The target is a bacterial molybdenum cofactor guanylyltransferase.

Target sequence: MNKISKKEISVVILAGGQGSRMGGKDKGLIKFRKLPLIAHVVNIVKPKVNRILISANRSLDEYSEYGEVISDDLTGFQGPLAGISKALKVCTSEYLLVLPCDSPLIDGELIDELILGLEKSKADICVAHDGSIMHATFALLRSNLQTSLEKFLDDGGRKMALWYRQHSLERINVSDKLEILTNLNSPEDLNI

Starting minibinder sequence: NMTIPEILAALAGLEASKAATAARYEAVKAVQQRVAAGEAVEGGDGEEARQRRYEELEVEMIDHEDEMKNYMMRMAFLNWQLRQLLQ

Modelled complex:
Amino acid sequence: MNKISKKEISVVILAGGQGSRMGGKDKGLIKFRKLPLIAHVVNIVKPKVNRILISANRSLDEYSEYGEVISDDLTGFQGPLAGISKALKVCTSEYLLVLPCDSPLIDGELIDELILGLEKSKADICVAHDGSIMHATFALLRSNLQTSLEKFLDDGGRKMALWYRQHSLERINVSDKLEILTNLNSPEDLNI
Amino acid sequence: NMTIPEILAALAGLEASKAATAARYEAVKAVQQRVAAGEAVEGGDGEEARQRRYEELEVEMIDHEDEMKNYMMRMAFLNWQLRQLLQ
């Protein structure tokens, strides 16, 4: 049985992007139940991985409290794939776990299911799916996909789901616990 | 902290937005199916132009899927909050 161990996994937590909240406040640093959103994610993922990378282009000092901050090198590219590409370049682990910074209800069972799914299927990517839609920011990737991602970005591709579908893909059904995938978009809209 | 009426109003708004996006998704999907079946498209050589149009429509569908996912996740969080308030 080919077990994937904690030592073989790095995580990239996606905290970058141009979609910051109004007033310039970074989503990952907004507090929910007294902790920044990213802290909830880190607390869950830390016992499951060997290395924590945070993909961010702003608030770098603040994010450094939670992991190793990386910024993407591709000035013409934006979006989560740029952060993933940088993570794959600096990652020495065999697997890269992808998580968003703003899903404070995430649980460790999801991470365990992604790991088991990739182990059993021997796919290139294992991703959360609700039966209808792929939730691409919750995925475990083989790190040998770096060259494929660079080519996809060079060819003008930007969509995570489109890139994932170019590879062997295993899906984990999370339709019975969708709240663990929720993100906080705006405290002002939700009065949180 | 949101009140129960505020949560219910937000859920109703999100549901309407998701339904509108779902309608746009289905419209794009129908066009993509016709392109895949050989319908003529604007621009370029026939087969290359058809492939480019198919890929453009696929990106547009993914954009609509991402919008619907965002609405679903916001609704899932509001439903979780509602459960907390109701014990």

All structures and binding outcomes described here are computed predictions, not measurements.

## Candidate 1: Ile62Val

What is Ile62Val likely to do to the binding of the starting design, our parent? Likely nothing. On the binder's second helix, valine rests against the target's Lys159 and Leu162 just as isoleucine does, so the extra carbon appears dispensable. The parent keeps Ile62.

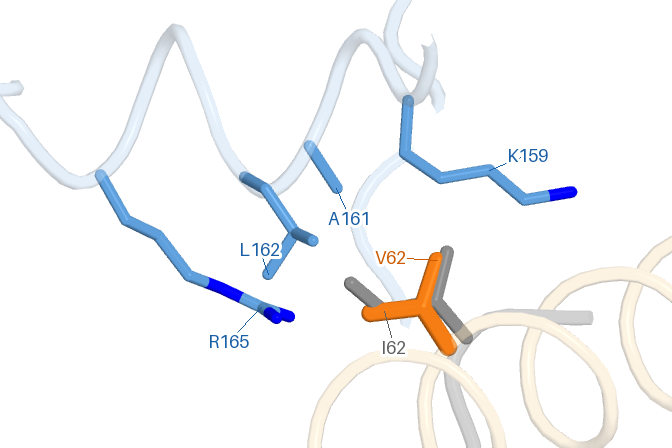
Ile62Val, with the old side chain in gray, the new one in orange, and target residues Lys159, Ala161, Leu162 and Arg165 in blue. These views use one predicted model apiece and draw its polar contacts as dashes; a bond that most other predictions lack is treated as absent in the text.

## Candidate 2: Glu58Asn

Should we expect Glu58Asn to boost binding? No, expect a steep decline. One helical turn earlier, Glu58 lies against the target's Leu162 and forms a salt bridge with its Arg165. With asparagine, the binder cannot be placed reliably, perhaps because this side chain lacks both the charge and the reach. Glu58 stays.

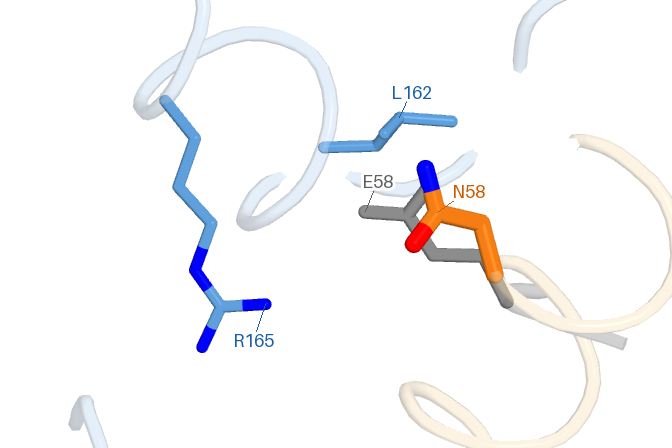
Glu58Asn beside target residues Leu162 and Arg165.

## Candidate 3: Glu65Asp

Does Glu65Asp leave the target bound more firmly than the parent does? No, less firmly, according to the prediction. Glu65, on the same helix, only grazes the target's Ile133 and Arg165, yet shortening it leaves the binding arrangement uncertain. Such faint contacts do not explain the loss. The mutation is dropped.

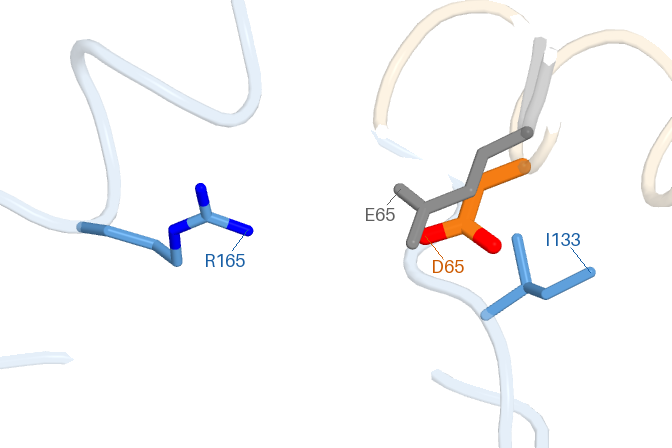
Glu65Asp beside target residues Ile133 and Arg165.

## Candidate 4: Glu65Met

After Glu65Met, how well does the binder bind? Probably about as well as before. Methionine brushes the target's Ser132 and Ile133. Elsewhere, binder Met72 settles against target Ile133, while binder Trp80 loses target Arg33 and Leu105. Since methionine is tolerated and aspartate is not, length may matter more than charge here. Glu65 remains.

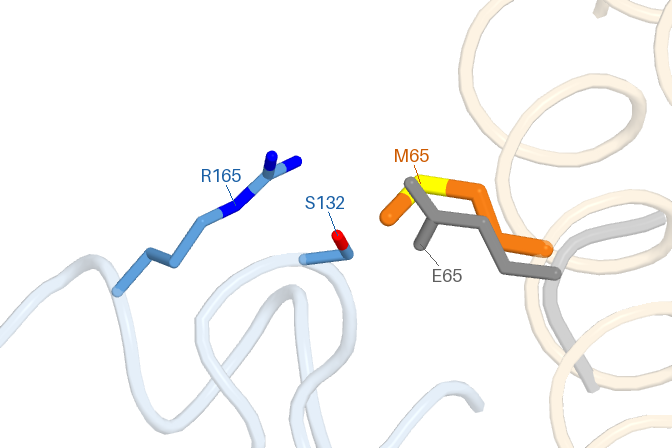
Glu65Met with target residues Ser132 and Arg165.

## Candidate 5: Asn70Asp

Is the Asn70Asp version a better binder than the parent? No, they are predicted to be on par. Further along the helix, Asn70 hardly reaches the target's Asn185, and aspartate makes no lasting contact, so there seems little to lose. The parent is unchanged.

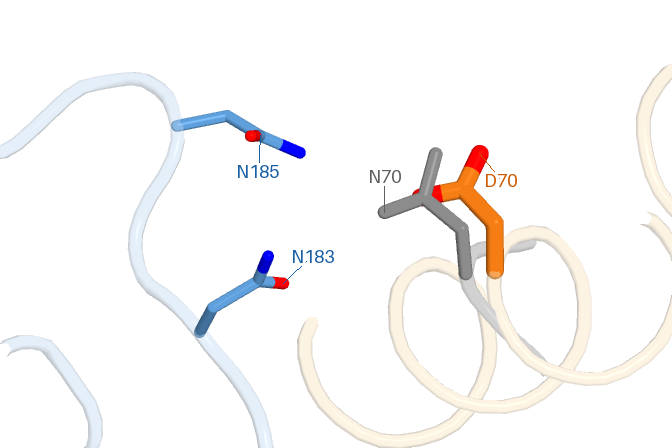
Asn70Asp near target residues Asn183 and Asn185.

## Candidate 6: Asp63Glu

What is Asp63Glu likely to do to binding? Likely diminish it. Asp63 forms a salt bridge with the target's Lys159. The longer glutamate only skims that lysine, which pairs with the binder's Asp66 instead. In this parent, keeping the charge is apparently not enough to keep the pairing. Asp63 is retained.

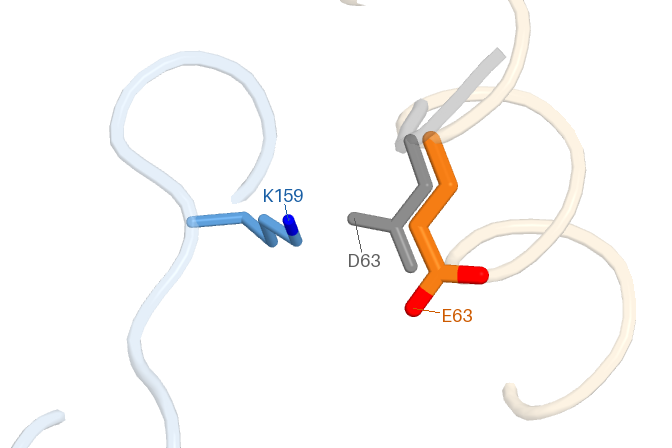
Asp63Glu with target residue Lys159.

## Candidate 7: Met73Asp

Should we expect Met73Asp to strengthen binding? No, expect a decline. Met73 extends from the second helix to nestle among the target's His135, Leu178, Leu181 and Thr182. Aspartate yields no dependable complex, plausibly because burying a short, charged group beside leucines is costly. The candidate is set aside.

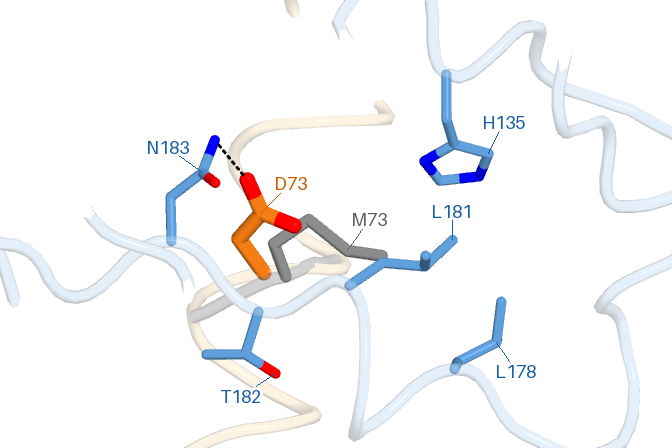
Met73Asp among target residues His135, Leu178, Leu181, Thr182 and Asn183.

## Candidate 8: Trp80His

Does Trp80His give a firmer hold on the target than the parent has? No, the predicted hold is far weaker. Near the helix's end, Trp80 spreads across the target's Phe32, Arg33, Leu105 and Glu179. With histidine, no clear binding position emerges; its smaller, more polar ring probably cannot cover that surface. Trp80 stays.

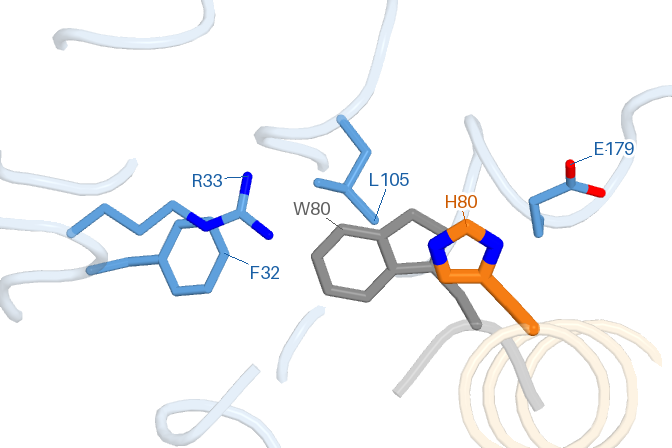
Trp80His with target residues Phe32, Arg33, Leu105 and Glu179.

## Candidate 9: Arg83Tyr

How well does the binder bind after Arg83Tyr? Probably less well than before. Arg83, close to the binder's C-terminus, makes a salt bridge with the target's Glu179. Neutral tyrosine cannot supply that attraction, which may be why the binder's placement becomes doubtful. The parent keeps arginine.

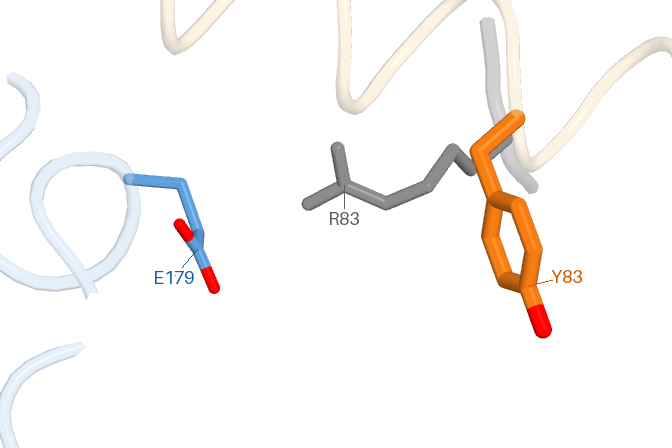
Arg83Tyr beside target residue Glu179.

## Candidate 10: Met73Gln

Is the Met73Gln version a better binder than the parent? Yes, it is predicted to be. Glutamine still leans on the target's His135, and replaces methionine's other nonpolar contacts with hydrogen bonds to the target's His135, Asn183 and Leu181 backbone. Binder Lys69 loses touch with target Ile133. A neutral amide may satisfy this pocket's polar groups without the cost of aspartate's charge. This candidate becomes the parent.

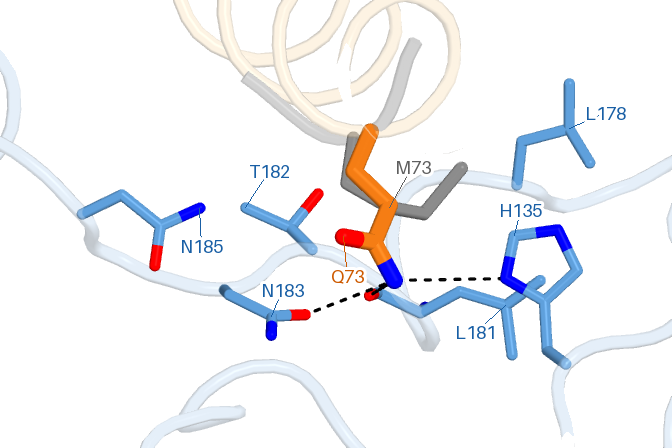
Met73Gln among target residues His135, Leu178, Leu181, Thr182, Asn183 and Asn185.

## Candidate 11: Trp80Ile

What is Trp80Ile likely to do to binding? Likely diminish it greatly. In this parent, Trp80 meets the target's Phe32, Arg33, Leu105, Glu179 and Ile192, whereas isoleucine leaves the binder without a convincing fit. Taken with histidine, this suggests that neither a small ring nor hydrophobicity alone replaces tryptophan's broad face. Trp80 is kept.

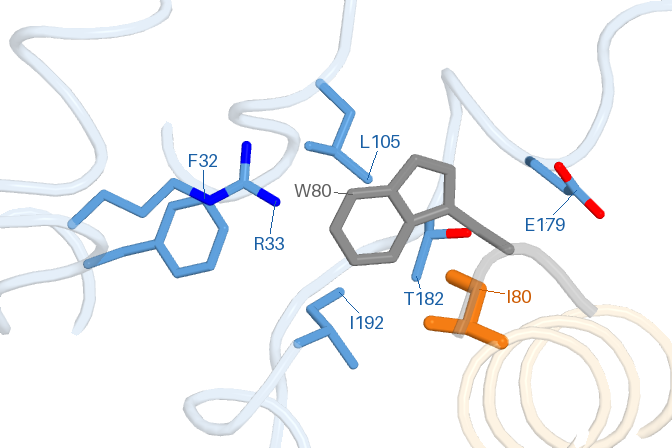
Trp80Ile with target residues Phe32, Arg33, Leu105, Glu179, Thr182 and Ile192.

## Candidate 12: Lys69Ala

Should we expect Lys69Ala to boost binding? Yes, a boost is likely. Alanine, a turn before binder Gln73, preserves lysine's contact with the target's His135. The binder's Met2 and Val59 gain contacts with target Glu188 and Lys159, respectively, while binder Met68 loses target Ile133. Gln73 now rests against target Leu181 instead of hydrogen bonding to its backbone. Removing a long, charged side chain may let the helix sit more comfortably. Ala69 joins Gln73 in the parent.

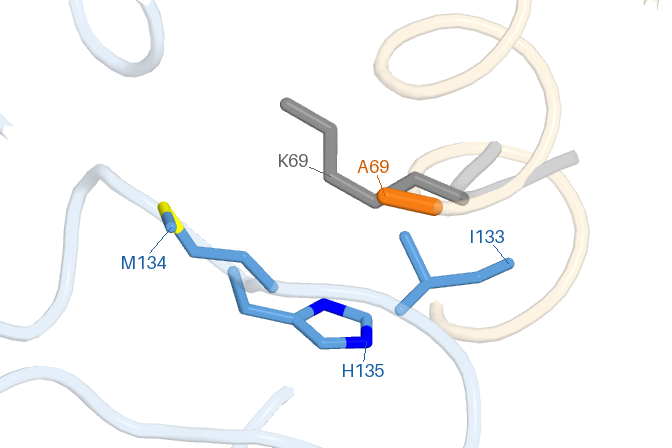
Lys69Ala near target residues Ile133, Met134 and His135.

## Candidate 13: Met72Arg

Does Met72Arg leave the target bound more firmly than the parent does? Yes, more firmly, as modelled. Met72 only brushes the target's Asp130, Ile133, His135 and Leu178. Arginine lies along the loop residues Asp130 and Ile133 and forms a salt bridge with Asp130, a charge match that probably drives the gain.

The binder's Met68 and Ala76 also pick up target Ile133 and Glu179, respectively. The hydrogen bond to target Asn183 passes from binder Gln73 to Asn70, and binder Phe77 loses target Phe32. Arg72 is carried forward.

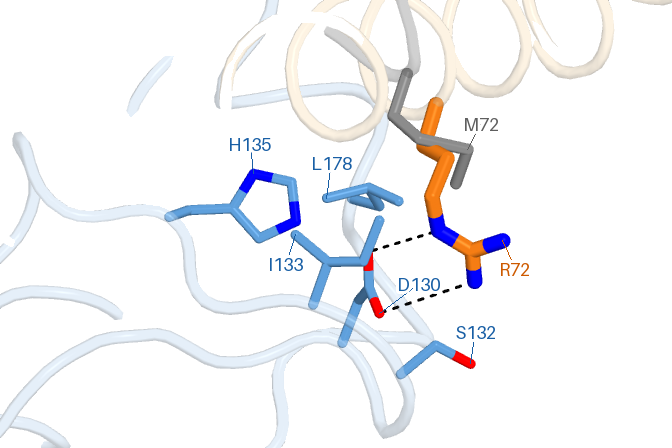
Met72Arg among target residues Asp130, Ser132, Ile133, His135 and Leu178.

## Candidate 14: Gln73Leu

After Gln73Leu, how well does the binder bind? Probably about as well as before. Leucine gives up the hydrogen bond to the target's His135 but fits against its His135, Leu178 and Leu181, while the binder's backbone hydrogen bonds to target Thr182. Binder Arg74 gains a salt bridge to target Asp189; binder Ala69, Asn70 and Phe77 lose target His135, Asn183 and Glu179, respectively. These exchanges seem to balance, so a polar side chain appears optional here. Gln73 stays.

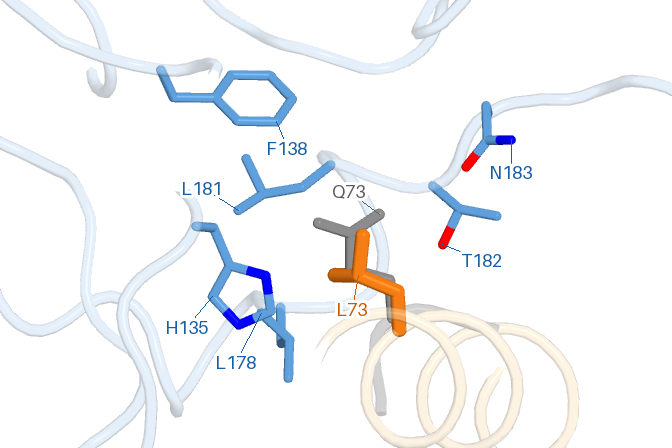
Gln73Leu among target residues His135, Phe138, Leu178, Leu181, Thr182 and Asn183.

## Candidate 15: Asp63Glu

Is the Asp63Glu version of the current parent a better binder? No, the two are predicted to be on par. This time glutamate lies against the target's Lys159 and preserves aspartate's salt bridge. The contrast with its earlier loss suggests that the pairing matters more than which acid provides it. Asp63 remains.

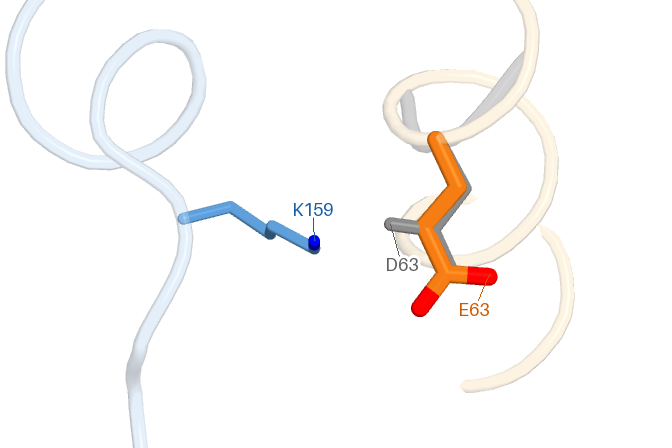
Asp63Glu beside target residue Lys159.

## What this target wants

The best design carries Lys69Ala/Met72Arg/Met73Gln. It is predicted to bind far better than the starting design, and its interface is modelled with confidence.

Final sequence: NMTIPEILAALAGLEASKAATAARYEAVKAVQQRVAAGEAVEGGDGEEARQRRYEELEVEMIDHEDEMANYRQRMAFLNWQLRQLLQ

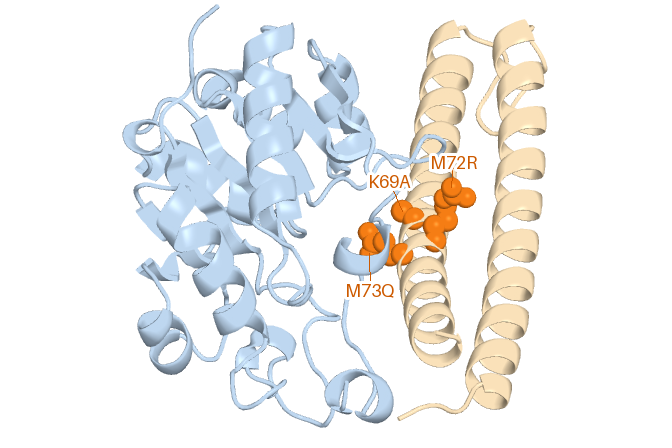
The final complex, with the target in pale blue, the binder in pale orange, and the side chains changed by Lys69Ala/Met72Arg/Met73Gln as orange spheres.

The predictions favor an interface carried by the binder's second helix, with matched charges: an acid at 63 that reaches target Lys159, and arginine at 72 for target Asp130. They also favor Glu58 beside target Leu162, although in the final design it is binder Glu65 that pairs with target Arg165.

Around target His135, they favor a small alanine at binder position 69 and an uncharged glutamine or leucine at 73. Further along, binder Phe77, never varied, covers a largely nonpolar target patch including Leu105, Leu184 and Ile192. Tryptophan is strongly preferred at binder position 80, though its remaining contact, with target Glu179, does not alone explain why.

Val62, Met65 and Asp70 appear tolerated in the starting binder. The changes to avoid, by these predictions, are asparagine at 58, aspartate at 65 or 73, tyrosine in place of Arg83, and smaller substitutes for Trp80.